Student: The target is a bacterial DUF1905 domain-containing protein.

Target sequence: MRFEFTAPLWEWSARAEWFFVTVPDEASADIREIPRPPRGFGSVRVSVRVGGSSWTTSIFPDSTVGCYVLPIKKAVRVAEGLAEGGEVAVSLTVLDL

Starting binder: MSERLKKIFKELDEFAKSKGYKDIKEMIEDSKKDTEIDVEGFSTYEIFIAFLVAKIFKKLGLEGDVNELIEEAIEYVRSQ

Co-folded model of the target and the binder:
């Protein structure tokens, strides 16, 4: 199951150099409804594409906003020229269904 | 372990119990089965722990630098 969205890149205030995008409300709700075995912290394994970069990671729930957050590692930020506050076009595929 | 970290881990244990685990240690062990390194050499479960620590830090009104407490928590989890 694949999701496409655009969201702003943000740096976490509690720890410098940790960057994320928030998976928007609609996509987060759809992902939450996907039937799967419960596991650990409720993280979801995903394949991600941003521009020319692709990698595997997990998204995890942020109960404060009811959405998933997606970590964006430095290698991708550098390769794609991403900056805080910039919009990131994301293609996200849920794995292990 | 510091006094602040002890307070944080009490809350983490309650969180884990609310999810059907014995304690936070059991929850982390279950999460390590799908460990991935995602951000600056940290695994997904370490990033999630950091988010919980920051949330609990704010909830409890603890003083000091939350990033220092996050570092202590991750080091503790890694040593277990």
């Amino acid at each position: 199951m694949r999701f496409e969205f655009t969201a702003p890149l943000w740096e976490w205030s509690a720890r410098a150099e940790w960057f994320f995008v928030t998976v928007p409300d609609e996509a987060s709700a759809d992902i939450r409804e996907i039937p799967r075995p419960p596991r650990g912290f409720g993280s979801v394994r995903v394949s991600v594409r941003v521009g020319g970069s692709s990698w595997t990671t997990s998204i995890f729930p942020d109960s404060t906003v009811g959405c998933y957050v997606l970590p964006i590692k430095k290698a991708v930020r550098v390769a794609e020229g991403l900056a805080e506050g910039g919009e990131v076009a994301v293609s996200l595929t849920v794995l292990d269904l | 372990m510091s006094e602040r970290l002890k307070k944080i881990f009490k809350e983490l244990d309650e969180f884990a119990k609310s999810k059907g685990y014995k304690d936070i240690k059991e929850m982390i062990e279950d999460s390590k089965k799908d460990t991935e390194i995602d951000v600056e050499g940290f695994s997904t479960y370490e990033i999630f722990i950091a988010f919980l620590v920051a949330k609990i830090f704010k909830k409890l009104g603890l003083e000091g630098d939350v990033n220092e407490l996050i570092e202590e928590a991750i080091e503790y989890v890694r040593s277990q």

Tutor: All structures and binding outcomes here are a model's predictions, not measurements.

Student: What do the binder replacements S31Y, A50N and K55L do in the first trial?

Tutor: They bring a large predicted loss. Originally, S31 touches target F41, A50 sits against target W12 and W18, and K55 hydrogen-bonds to target S63. The variant cannot be placed reliably, so the cause stays unclear.

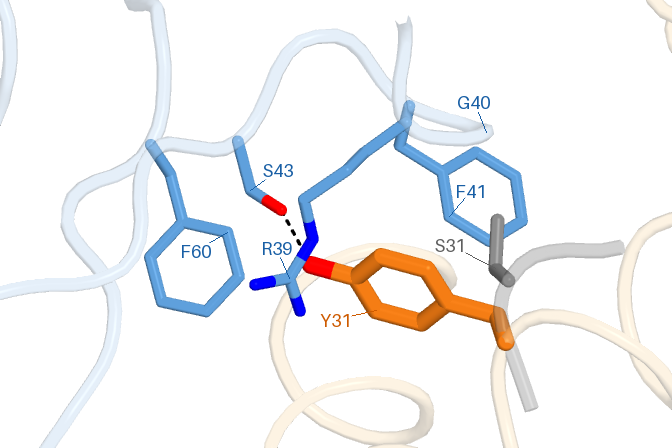
S31Y near target R39 and F41, with the old side chain gray, the new orange and target residues blue. Dashes in these pictures mark polar contacts in a single prediction; the text goes by what most predictions agree on, which may be fewer bonds.

Student: What about Y21L, E36Q and I47Q?

Tutor: Predicted affinity falls. L21 loses a hydrogen bond to target G40's backbone, and Q36 a salt bridge to target R45. I47 touches target W18, F20 and F60, but Q47 keeps only W18, perhaps because an amide suits that aromatic patch poorly.

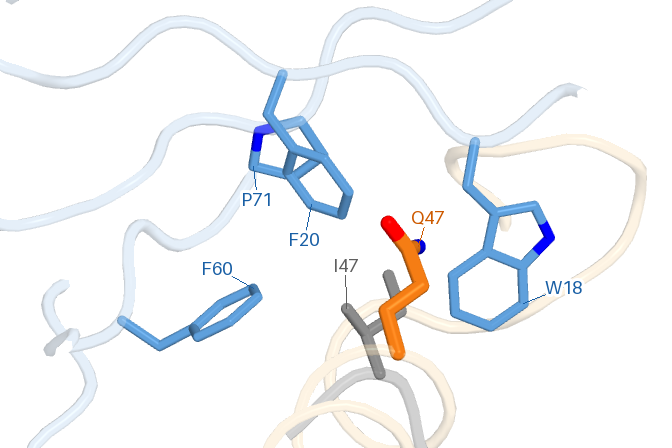
I47Q beside target W18, F20 and F60.

Student: And S31R with F48L?

Tutor: That is a poorer predicted binder. R31 hydrogen-bonds to target S43 but sits near target R39, where like charges may repel. L48 keeps target F41 and F60 while losing P61.

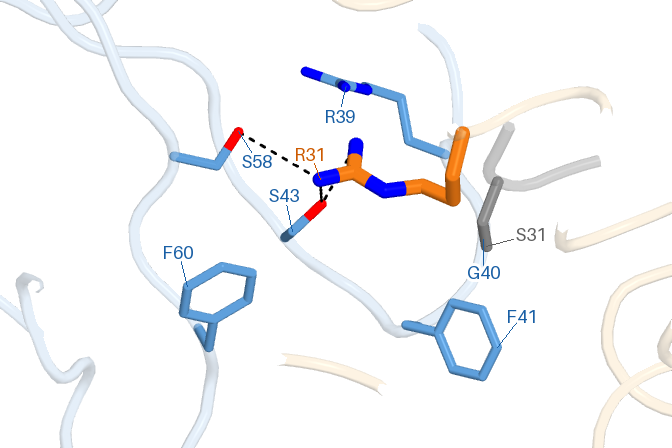
S31R near target R39, F41 and S43.

Student: How do I47F, F48M and I70V fare?

Tutor: They come out about level with the baseline, still the starting design. F47 keeps the same aromatic partners, M48 loses target P61, and V70 moves from target W12 to R15. Another hydrophobic residue seems tolerable at binder position 47.

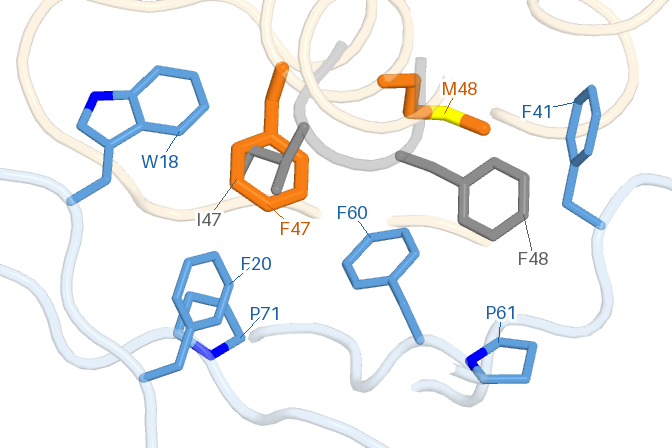
I47F and F48M among target W18, F20, F41 and F60.

Student: What happens with D34G and I47R?

Tutor: The design is less likely to bind, by the model. G34 gives up a salt bridge to target R39. R47, like glutamine before it, retains only target W18, again suggesting that this patch prefers a nonpolar partner.

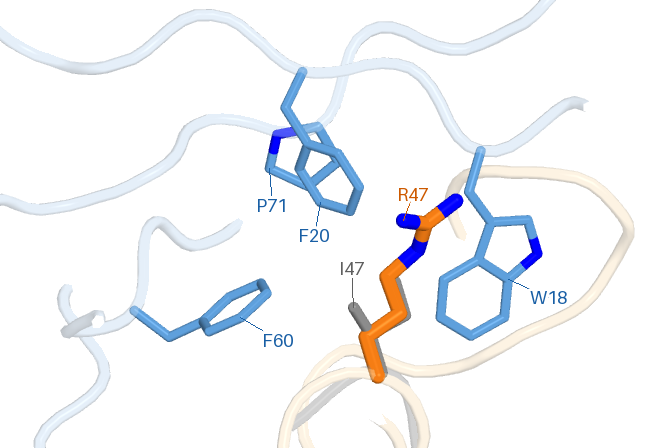
I47R beside target W18, F20 and F60.

Student: And A50W, N67W and I70L?

Tutor: Predicted affinity falls sharply, and no reliable complex emerges. In the baseline, N67 hydrogen-bonds to target R15 and I70 touches target W12. Tryptophan may not fit where A50 meets target W12 and W18, but this trial cannot isolate that.

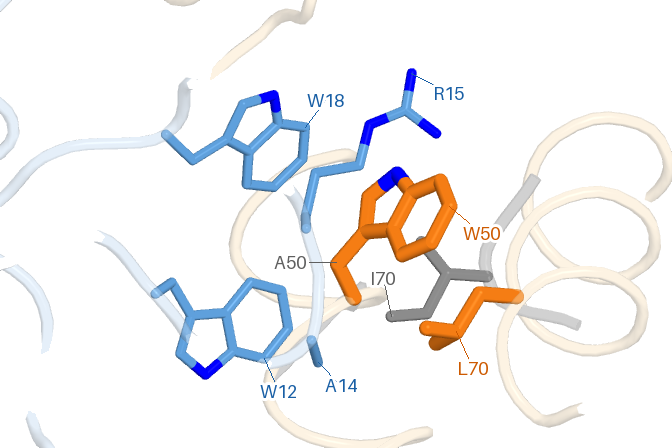
A50W and I70L near target W12, R15 and W18.

Student: What comes of F51V with I74R?

Tutor: It comes out behind in the prediction. F51 spans target W10, W12, F20 and F60, whereas valine reaches only W12, probably leaving that surface poorly covered. I74 only grazes target W18, and R74 finds no lasting partner.

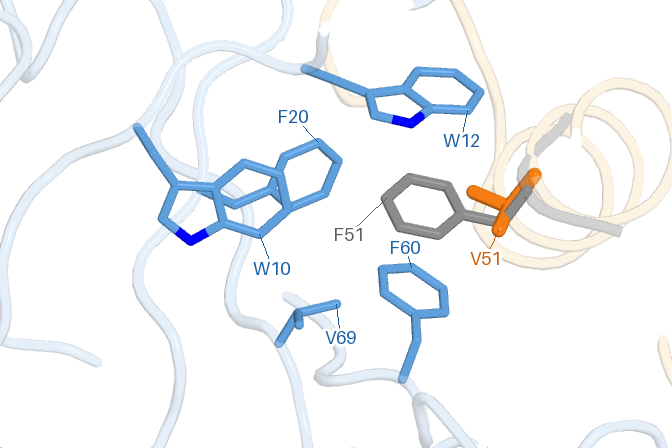
F51V among target W10, W12, F20 and F60.

Student: And E40R with F51M?

Tutor: That gives a predicted loss. M51 keeps three aromatic partners but loses target W10. E40's salt bridge to target R77 and hydrogen bond to target K74's backbone give way to R40 resting against target E17. Either replacement could be responsible.

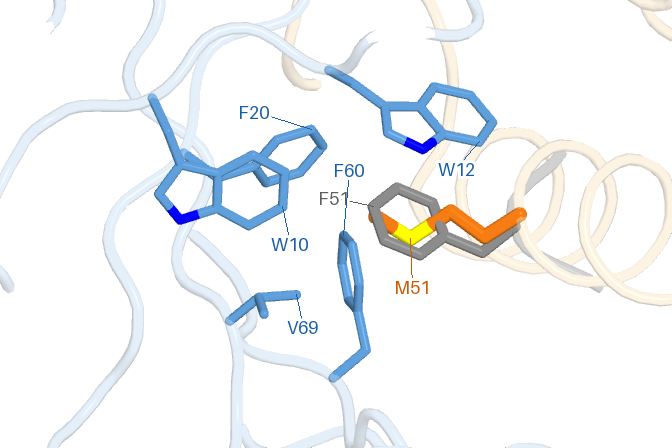
F51M among target W10, W12, F20 and F60.

Student: What about S31P and F42D?

Tutor: This is a far poorer predicted binder, with no dependable placement. Proline may disrupt the binder's second helix near target F41, while aspartate puts a charge where a loop phenylalanine lies against target W18.

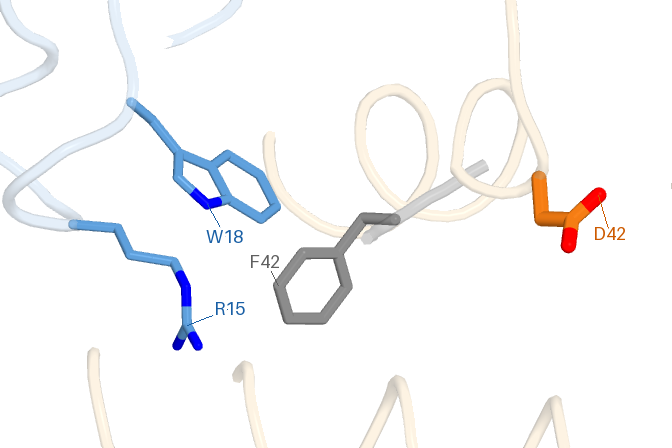
F42D near target R15 and W18, with the variant laid onto the earlier design's pose.

Student: How do F15W, E40G and F48D compare?

Tutor: Predicted affinity hardly moves, so the baseline stays. W15 makes fuller contact with target F41, G40 loses target K74 and R77, and D48 still touches target F41 and F60. Neither binder E40 nor F48 looks indispensable, though compensation is possible.

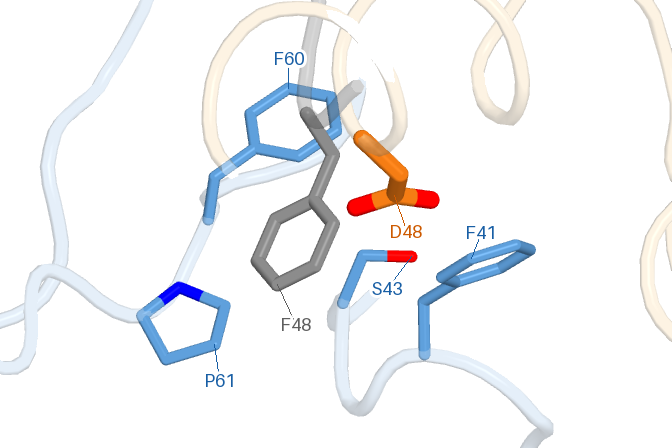
F48D near target F41, F60 and P61.

Student: And S31M with E40N?

Tutor: The prediction is essentially unchanged, and neither is kept. M31 loses target F41, while N40 trades target K74 and R77 for a hydrogen bond to target E17's backbone. The contacts do not explain why these losses cost so little.

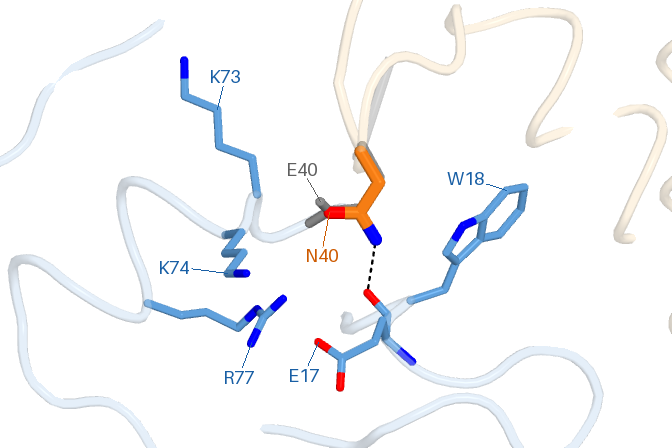
E40N near target E17, K74 and R77.

Student: What do F42Y and F48A do?

Tutor: They give a predicted gain and enter the baseline. Y42 stays against target W18 and adds a hydrogen bond to target R15, plausibly through its hydroxyl. A48, in the third helix, keeps only target F41. The new bond may help, or the smaller side chain may ease the fit.

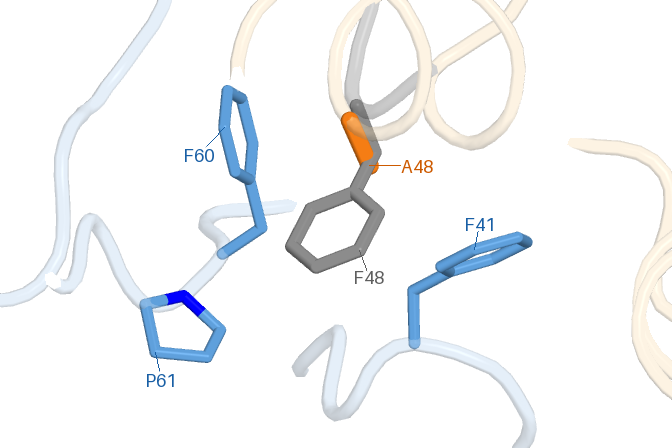
F48A near target F41, F60 and P61.

Student: From there, what about I37E and D38G?

Tutor: Predicted affinity rises greatly, and both carry forward. Neither old loop residue has a steady partner in the baseline. Now E37 makes a backbone hydrogen bond with target T57, while G38 only brushes the surface. Binder D34 also gains hydrogen bonds to target S43 and S58, and binder E36 to target T56. Glycine's flexibility may let the loop settle, but the replacements are not tested separately.

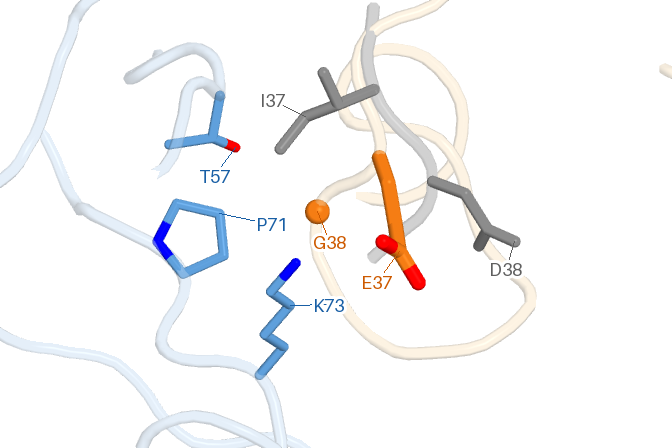
I37E and D38G near target T57, P71 and K73, with the old binder laid onto the new pose.

Student: How about M27F, V39M and Y42W?

Tutor: They roughly tie in the prediction, leaving the baseline alone. F27 keeps the same partners, and M39 reaches beyond target W18 to F19, F20, P71 and I72. W42 still touches target R15 but loses the hydrogen bond. More contact need not mean stronger predicted binding.

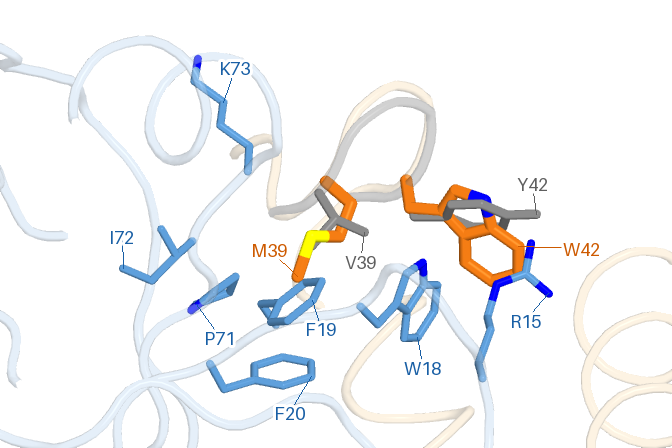
V39M and Y42W near target R15, W18, F20 and P71.

Student: And D30Y, D34Y and N67D?

Tutor: That design comes out ahead in the prediction and becomes the baseline. Y30 lies against target R39 and hydrogen-bonds to the target backbone at P38 instead of G40. Y34 exchanges bonds to target S43 and S58 for a backbone hydrogen bond with R39. In the fourth helix, D67 turns a hydrogen bond with target R15 into a salt bridge. Both ring packing and charge pairing could contribute.

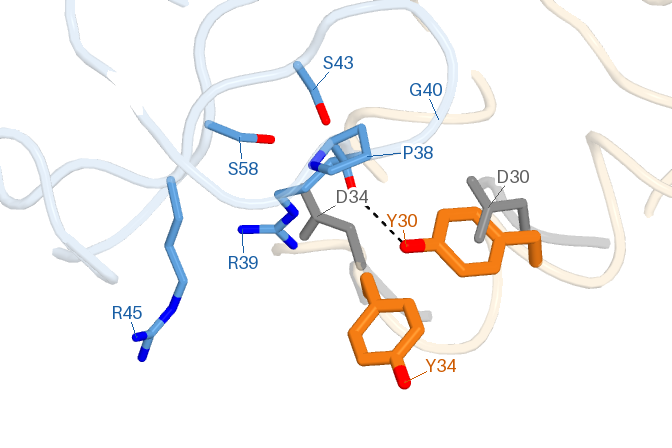
D30Y and D34Y near target P38, R39, G40 and S43.

Student: What happens with Y34D and D67Q?

Tutor: The variant is less likely to bind, by the model. D34 forms a salt bridge with target R39 in place of the backbone bond. Q67 shifts to target S13 and A14, and the salt bridges from binder D67 and E71 to target R15 both disappear. That loss may outweigh the new bridge, though removing tyrosine could also matter.

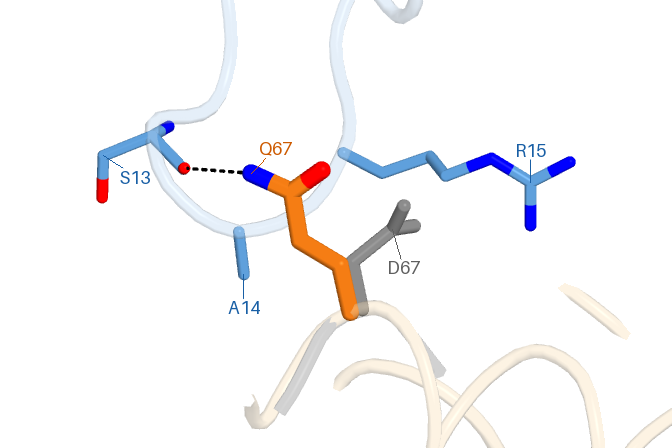
D67Q near target S13, A14 and R15.

Student: Which design is best overall?

Tutor: The one carrying D30Y, D34Y, I37E, D38G, F42Y, F48A and N67D. It is a far better predicted binder than the start, with a confidently modelled interface.

Final binder: MSERLKKIFKELDEFAKSKGYKDIKEMIEYSKKYTEEGVEGYSTYEIAIAFLVAKIFKKLGLEGDVDELIEEAIEYVRSQ

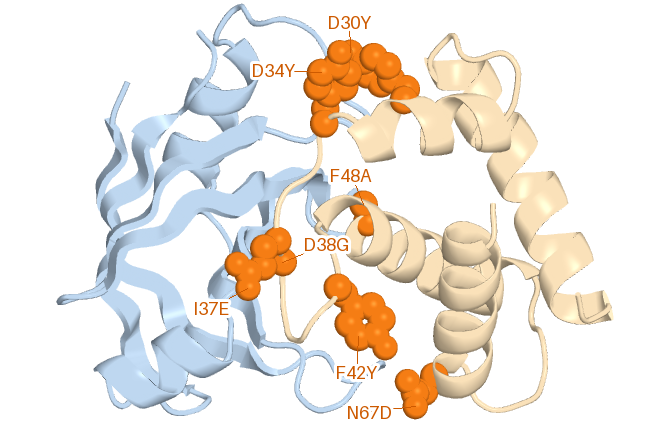
The final complex, with the target pale blue, the binder pale orange and side chains that differ from the start as orange spheres.

Student: So what does this target want from a binder?

Tutor: The predictions favor hydrophobic cover for target W10, W12, W18, F20 and F60. On the binder, that means isoleucine or phenylalanine at 47, a small alanine at 50 and phenylalanine at 51. Binder I24, M27, Y45 and I49 surround target F41, while position 48 needs no ring.

Around that core, they favor binder tyrosines at 30 and 34 beside target R39, and at 42 beside target R15 and W18. Acidic binder residues at 67 and 71 complement target R15, and the binder's E36, E37 and G38 loop suits the strand around target T57 and nearby positive charges.

They argue against polar side chains at binder position 47, shrinking 51, enlarging 50, aspartate at 42, and proline or arginine at 31. Since every trial combines replacements, each preference remains an inference.